An antibody Fv against Pichia replication factor A protein 3

The target, replication factor A protein 3 from Pichia: MESIRVDATLLQQFIGHTVRIIAQVKQVTGNSFVAESNGTVQFTSEADTNELIQGHWYEIVGIVQKDLSIVALQWFDFGENFNASAATKLVEVVHRLPELYYSKD

The starting Fv: VH: EVQLLESGGGLVQPGGSLRLSCAASGFTLSDFNMAWVRQAPGKGLEWVSLLARTGGLTYYADSVKGRFTISRDNSKNTLFLQMNRLRVEDTAVYFCVRERQPSSDEPDLWGRGTLVTVSS VL: DIQMTQSPSTLSASVGDRVTMTCRASQTILFFLAWYQQKPGKAPKLLIYQASKLESGIPSRFSGSGSGTEFTLTISSLQPDDVATYYCQQNLVDDTFGLGTKVEIK

Backbone model:
């Protein structure tokens, strides 16, 4: 499964695509959660969200929806001591060199 | 009671315009993706347009792009479809639809429809 | 522009028969496929969402399967109440419907 690392500001370009997003979980409610990745993103999941820890950083793999929310397929816990500035720069590098990482729509 | 009620249909000549309204009750319209779906007499369902809950993003079927405009008025909890340069093939019952969200327990919701007839 | 192709266009079966119908997408829509039932003069009713998930209140004789580009709706034992036209819809990018399968009792 090919996936491109993004943040909230890029989601409109990737509607219908599977993406990777590094985000800090802010609130978990039932099958949904909200996380921050240079902007607020809403997520829905088929999997049990009880393992998500508010304040932890995750890499979330999911499918971008028409309303710019993400259907989360899986996630990886990076803990609470993650560097938000590093996450932002990683997204910037990927999109500065698009021919190396993805085809632009 | 949760419901959608369409209005504004009627008879119009080719090249004319109509504006359809869809009043939502029992829920906040802006919390959901909202769509228009039409069905010509004796034919199948055809998606027409969608207004996403977030960001005001709009989507149109190729057959109506450039002629139809979807919008909403949050203060009136009402969805609209402005239909310009109408053609005979636009004749259909038009349904207002609240889309089911992914992984949500809330069901979809359809109005009863409003008839638009485009004829000379 | 995603095209949805349903087959067959008309299906005749006896009460109690296992009935299957198919829906094909012109490109992958992953699992973002819904099935609707429509009876004459009525608004469509959602049966299956996300390819295989049964909507609340829908009888368990209805089931959906598939992913990617090929999808199937199955009625395990056809009942008189199931006479209707069935539509598939992709909802990954926008909302495109198939042309429908009309199910009849012979």
């Amino acid at each position: 499964m090919e996936s491109i690392r993004v943040d909230a500001t890029l989601l409109q370009q990737f509607i219908g695509h599977t993406v990777r997003i590094i985000a800090q979980v802010k609130q978990v409610t039932g099958n949904s959660f909200v996380a921050e990745s240079n902007g607020t993103v809403q997520f829905t999941s088929e999997a049990d969200t009880n393992e998500l820890i508010q304040g932890h950083w995750y890499e979330i793999v999911g499918i971008v929806q028409k309303d710019l929310s993400i259907v989360a397929l899986q996630w990886f816990d990076f803990g609470e001591n993650f560097n938000a500035s590093a996450a932002t720069k990683l997204v910037e590098v990927v999109h500065r060199l698009p021919e190396l990482y993805y085809s632009k729509d | 009671e949760v419901q959608l009620l369409e209005s504004g249909g009627g008879l119009v000549q080719p090249g004319g315009s109509l504006r359809l309204s869809c009043a939502a009750s029992g829920f906040t319209l802006s919390d959901f993706n909202m769509a228009w779906v039409r069905q010509a007499p004796g034919k199948g369902l055809e998606w027409v347009s969608l207004l996403a809950r977030t960001g005001g993003l709009t989507y149109y079927a190729d057959s109506v792009k450039g002629r139809f405009t979807i919008s909403r008025d949050n203060s009136k909890n009402t969805l609209f479809l402005q239909m310009n340069r109408l053609r005979v093939e636009d004749t259909a019952v038009y349904f207002c639809v609240r889309e089911r969200q992914p992984s949500s327990d809330e069901p979809d919701l359809w109005g009863r429809g409003t008839l638009v007839t485009v004829s000379s | 522009d995603i095209q949805m192709t349903q087959s067959p266009s008309t299906l005749s079966a006896s009460v109690g028969d296992r009935v299957t119908m198919t829906c094909r997408a012109s490109q992958t829509i992953l699992f973002f496929l819904a099935w609707y039932q429509q009876k004459p003069g009525k608004a469509p009713k959602l049966l299956i969402y996300q390819a295989s998930k049964l909507e609340s209140g829908i009888p368990s004789r209805f089931s959906g399967s598939g992913s990617g580009t090929e999808f199937t709706l199955t009625i395990s034992s056809l009942q008189p109440d199931d006479v209707a036209t069935y539509y598939c819809q992709q909802n990954l990018v926008d909302d495109t419907f198939g042309l429908g399968t009309k199910v009849e009792i012979k």

The site centres on the target's Lys66–Asp67 loop and its flanking strands. At the start, heavy CDR-H2 lies against target Lys66, Asp67 and Leu68, while light CDR-L1 covers a hydrophobic patch of target Ile63, Val71 and Leu73. Numbering is sequential along each chain, and binder residues are marked heavy or light. All structures and outcomes here are computed, and none has been measured in an assay. Each variant is compared with the parent sequence, the best design up to that point.

Given light F32M+Q50H, the binder will likely bind better. Light Phe32 lay against target Ile63, Gln65 and Val71, whereas methionine keeps only Val71, and light position 50 trades a glancing contact with target Glu46 for one with Thr44. The pose shifts: heavy Asn33 now hydrogen-bonds to target Asp67 and heavy Ser103 meets target Gln42, while the salt bridges from heavy Arg53 to Asp67 and heavy Glu99 to target Lys66 disappear. The benefit may come from this reseating. This variant becomes the parent sequence.

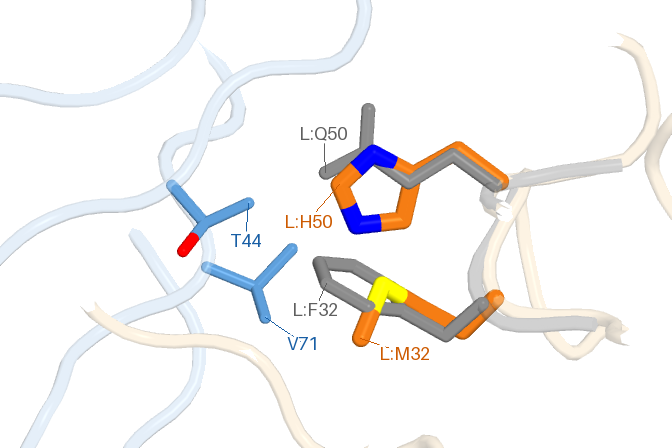
Light F32M+Q50H by target Thr44 and Val71, the old binder overlaid on the new pose, with old side chains gray, new ones orange and target residues blue. Throughout, dashed lines are the polar contacts of just the one model drawn; the description keeps to bonds found in a majority of the models.

Edited by light F31L+K53Y+L92I, the binder is predicted to bind far less strongly, and no reliable pose emerges. In the parent sequence, light Phe31 spreads over target Thr44, Ser45, Glu46 and Val71, light Lys53 hydrogen-bonds to target Asn31, and light Leu92 rests on target Ile63 and Val71. Losing the ring, losing the amine or moving a branch point could each spoil the fit.

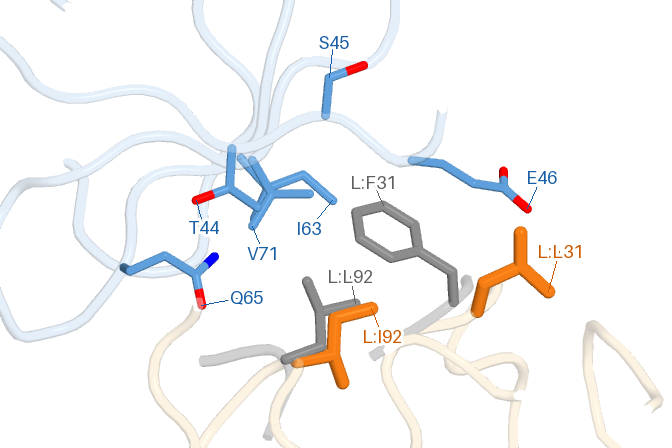
Light F31L and L92I overlaid on the parent pose, with target Thr44, Glu46, Ile63 and Val71.

Heavy L50E+T54I with light D94E is predicted to strongly disfavor binding, leaving the placement uncertain. Heavy Leu50 lies against target Lys66, which forms a salt bridge with light Asp94. Heavy Thr54 hydrogen-bonds to the backbone of target Asp67. Isoleucine has no hydroxyl to offer, and the glutamates may crowd the lysine despite their complementary charge.

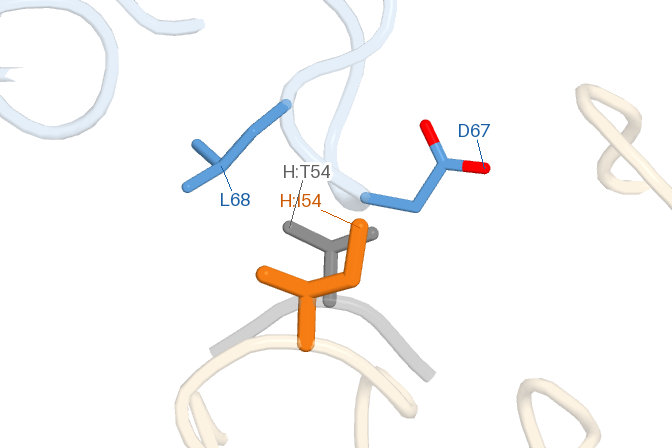
Heavy T54I beside target Asp67 and Leu68.

Introducing heavy A52S with light F31Y sharply lowers the predicted affinity, and the complex cannot be modelled with confidence. Each substitution adds just a hydroxyl, one where heavy Ala52 meets target Asp67 and one on the light-chain ring covering target Thr44 to Glu46. Perhaps one of these spots lacks room, though the contacts do not show which.

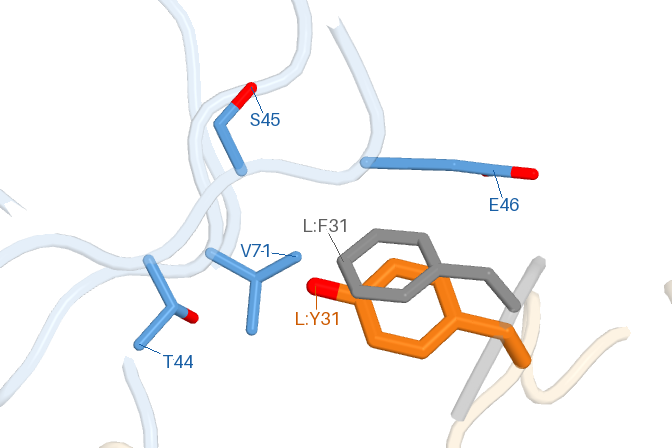
Light F31Y against target Thr44, Ser45, Glu46 and Val71.

With heavy S104D and light F31G, the computed outcome is a steep decline, with no dependable pose. Heavy Ser104 only grazes target Thr44, whereas glycine removes the whole packing surface of light Phe31. That seems the likelier cause, although the added negative charge may contribute.

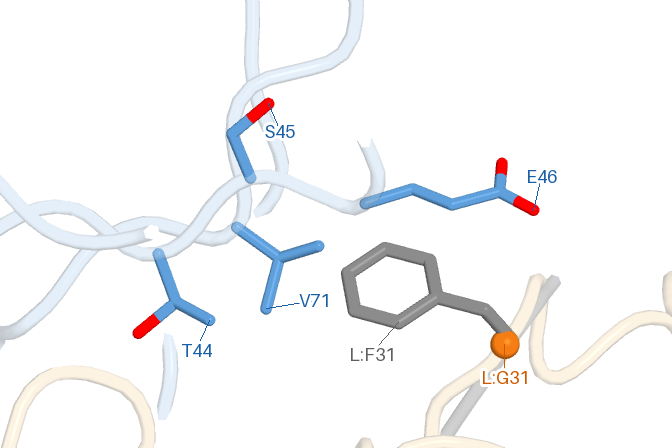
Light F31G overlaid on the parent pose, with target Thr44, Ser45, Glu46 and Val71.

Given light L30I+K53M, the binder will likely bind much worse, and its position is unresolved. Light Leu30 touches target Leu73, which a beta-branched isomer may reach less well. Methionine resembles light Lys53 in length but lacks the amine that bonds to target Asn31. Tyrosine lacks it too, which hints that this amine matters.

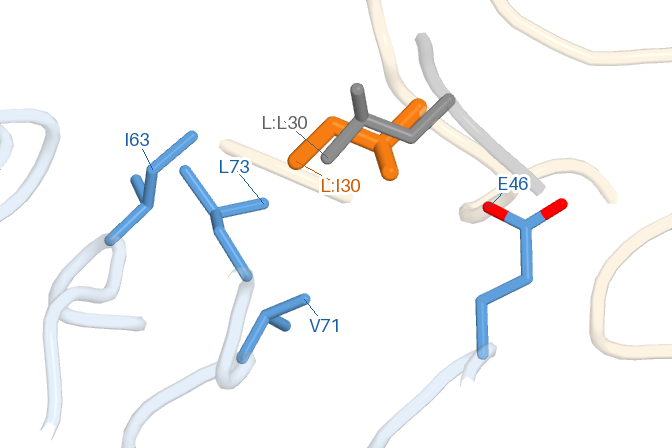
Light L30I near target Ile63, Val71 and Leu73.

Edited by heavy A52P+T54S, the binder is expected to bind far less strongly, without a credible pose. Proline at heavy 52 could distort the loop facing target Asp67. Serine keeps the hydroxyl of heavy Thr54 but drops a methyl that may help it pack against target Leu68. None of the variants since light F32M+Q50H is carried forward.

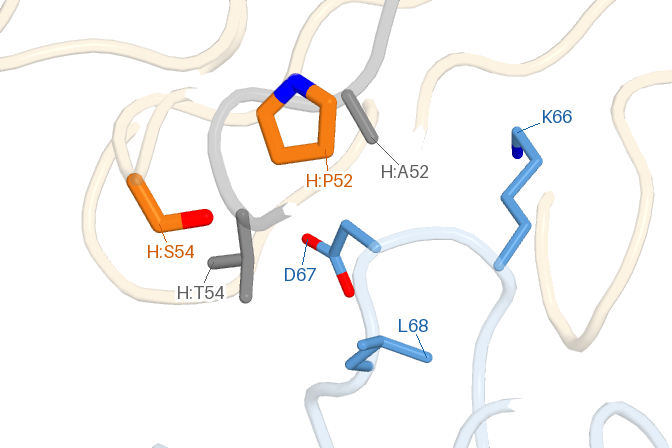
Heavy A52P+T54S beside target Lys66, Asp67 and Leu68.

Heavy G55F with light N91K is predicted to favor binding. Heavy Gly55 made no lasting contact, and phenylalanine now lies on target Leu68, a natural partner for a hydrophobic ring. Light position 91 only brushes target Gln65 either way. Heavy Ser103 loses its packing on target Gln42 and a backbone hydrogen bond to Thr44, but heavy Asp105 no longer sits near the like charge of target Asp67. Added burial and relieved repulsion could both help. This is the new parent sequence.

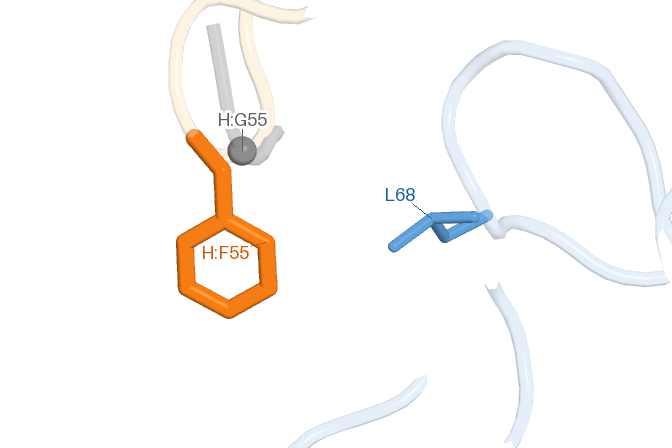
Heavy G55F next to target Leu68.

Introducing heavy R53H+S103F leaves the predicted affinity about the same. In the current parent sequence, heavy Arg53 hydrogen-bonds to target Gln42 and again forms a salt bridge with Asp67, which histidine merely grazes. Heavy position 103 exchanges its own hydrogen bond to Gln42 for packing across target Thr29, Phe33, Val34 and Gln42. A loss and a gain may be cancelling, and the parent sequence stays.

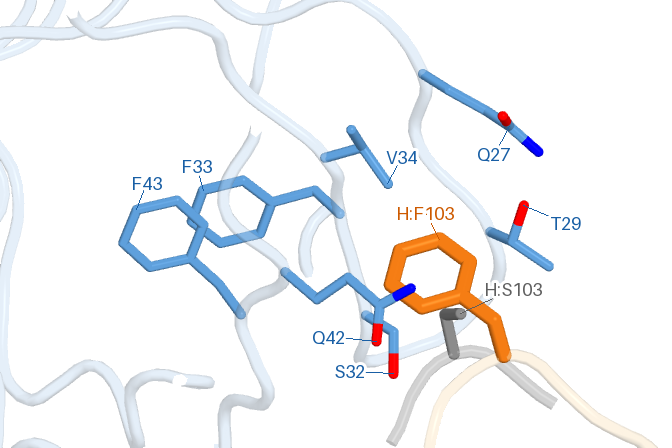
Heavy S103F among target Thr29, Phe33, Val34 and Gln42.

With heavy N33K+Y59R, the computed outcome is a large decline, and no trustworthy pose remains. Heavy Asn33 hydrogen-bonds to target Asp67, while heavy Tyr59 lies on target Ile15 and Lys66 and bonds to the Lys66 backbone. Lysine may be too long for the asparagine's place, and arginine would bring positive charge alongside Lys66.

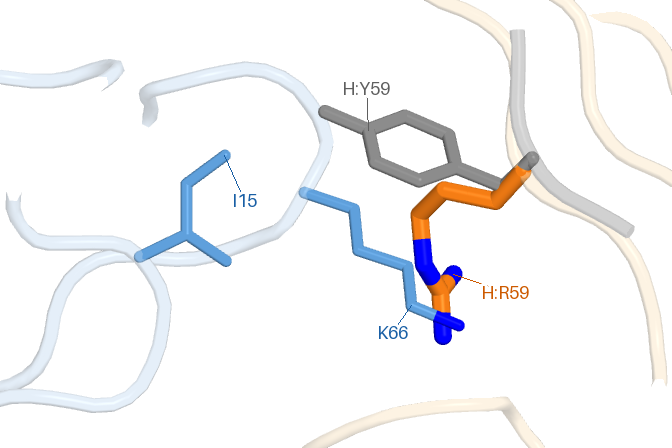
Heavy Y59R overlaid on the parent pose, with target Ile15 and Lys66.

Given heavy L29F+R53H+S103F, the binder will likely bind much as the parent sequence does. Heavy His53 again gives up the arginine's polar bonds, and heavy Phe103 covers target Gln27, Thr29 and Ser32 to Val34. Heavy position 29 has no stable target contact as either residue, and adding L29F to the earlier pair makes no evident difference. The variant is set aside.

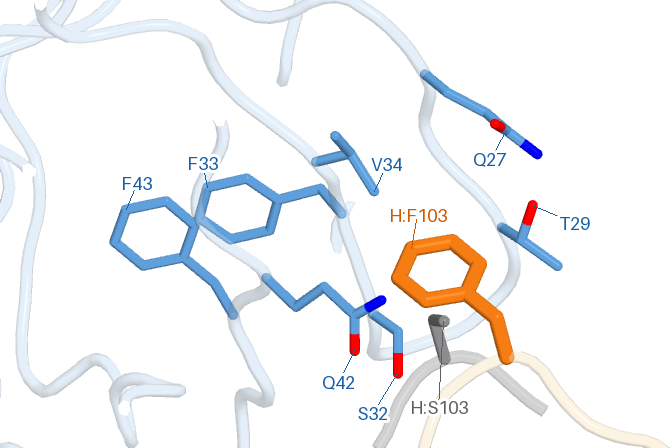
Heavy S103F with target Gln27, Thr29, Ser32, Phe33 and Val34.

Edited by heavy N33V+L57D+Y59I, the binder is predicted to bind far less strongly, with no convincing placement. Valine and isoleucine cannot supply the side-chain hydrogen bonds that heavy Asn33 and Tyr59 make to the target loop. Aspartate also puts a charge where heavy Leu57 covers target Gln12 and Leu68, which is probably costly to bury.

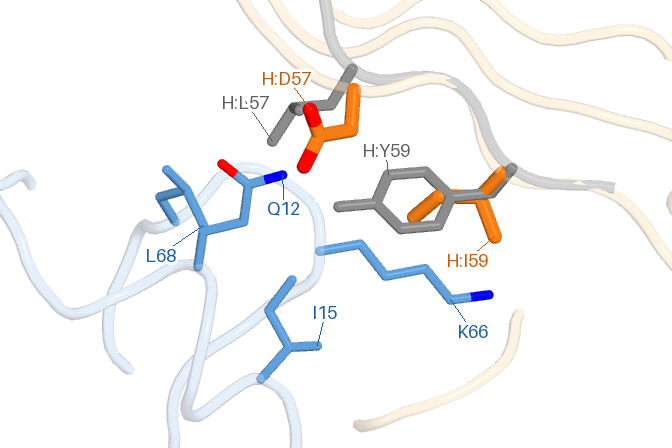
Heavy L57D and Y59I overlaid on the parent pose, with target Gln12, Ile15, Lys66 and Leu68.

Heavy R53K+L57F is predicted to disfavor binding. Heavy Lys53 keeps the charge but only skims target Gln42 and loses the Asp67 salt bridge, suggesting that arginine's reach and guanidinium geometry matter. Heavy Phe57 meets the same target Gln12 and Leu68 as leucine did. Farther off, light Leu30 and Leu92 lose their packing on target Leu73 and Val71, respectively. The parent sequence is unchanged.

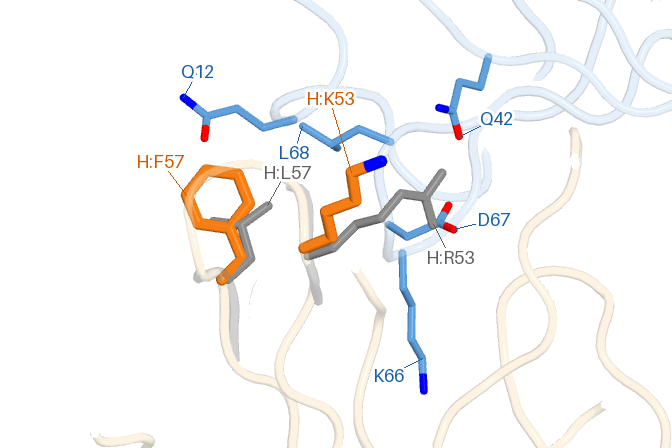
Heavy R53K+L57F with target Gln12, Gln42, Asp67 and Leu68.

Introducing heavy S103F with light I29V+L30Y raises the predicted affinity. Heavy Phe103 again replaces a hydrogen bond to target Gln42 with broad packing over target Gln27, Thr29 and Ser32 to Val34, this time with heavy Arg53 retained. Light Tyr30 spans target Ile63 and Leu73, where leucine reached only Leu73, and light position 29 makes no persistent contact before or after. Both rings plausibly contribute, though neither is tested alone. This variant becomes the parent sequence.

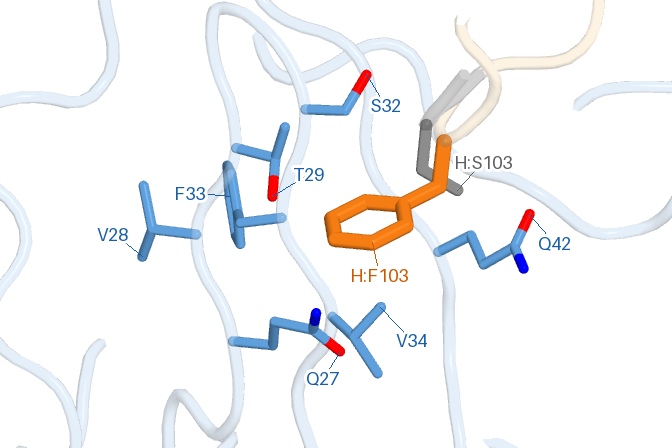
Heavy S103F against target Gln27, Thr29, Ser32, Phe33 and Val34.

With light Y30W+V93L, the computed outcome is a decline. Light Trp30 reaches the same target Ile63 and Leu73 as tyrosine. Light Leu93 still touches target Gly16 but gives up valine's packing on Lys66, and its backbone hydrogen bond moves from target Gln65 to Lys66. Light Leu92 picks up a backbone bond to Gln65 but leaves target Val71. The extra bulk may displace CDR-L3, and the variant is dropped.

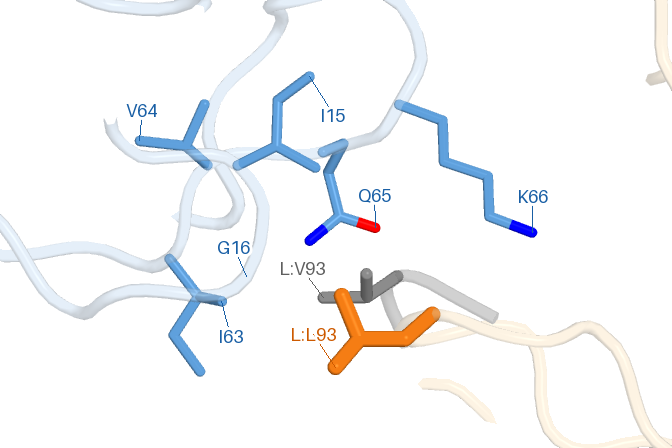
Light V93L near target Gly16, Gln65 and Lys66.

The best design carries heavy G55F+S103F and light I29V+L30Y+F32M+Q50H+N91K. Its interface is modelled with confidence, and it is predicted to bind far better than the starting Fv.

Its sequence: VH: EVQLLESGGGLVQPGGSLRLSCAASGFTLSDFNMAWVRQAPGKGLEWVSLLARTFGLTYYADSVKGRFTISRDNSKNTLFLQMNRLRVEDTAVYFCVRERQPFSDEPDLWGRGTLVTVSS VL: DIQMTQSPSTLSASVGDRVTMTCRASQTVYFMLAWYQQKPGKAPKLLIYHASKLESGIPSRFSGSGSGTEFTLTISSLQPDDVATYYCQQKLVDDTFGLGTKVEIK

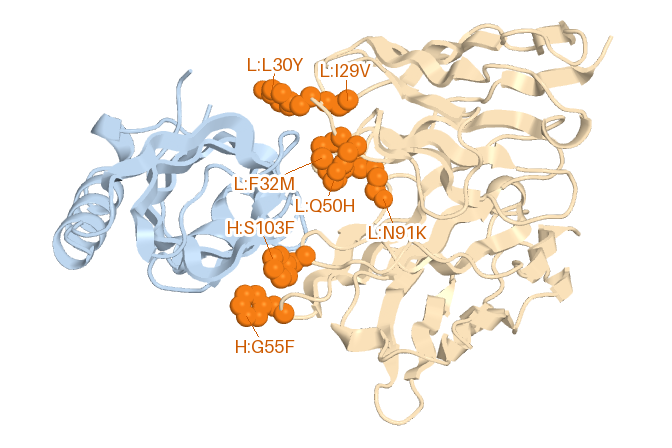
The final complex, target pale blue and binder pale orange, with side chains that differ from the start as orange spheres.

The predictions favor a closely fitted grip on the target's Lys66–Asp67 loop: hydrogen bonds from heavy Asn33, Thr54 and Tyr59, compact nonpolar packing from heavy Ala52 and Leu50, and a salt bridge from light Asp94. Around it they favor hydrophobic cover, with heavy Phe55 and Leu57 on target Leu68, heavy Phe103 on the strand around target Phe33, light Phe31 over target Thr44 to Glu46, and light Tyr30, Met32 and Leu92 on the patch of target Ile63, Val71 and Leu73. Heavy Arg53 and light Lys53 supply long hydrogen-bond donors to target Gln42 and Asn31.

Because substitutions come in groups, individual assignments remain inferences. Still, the predictions argue against replacing light Phe31 or Lys53, disturbing the residues that hold the target loop even conservatively, putting charge against target Leu68, or adding bulk that reaches no new surface.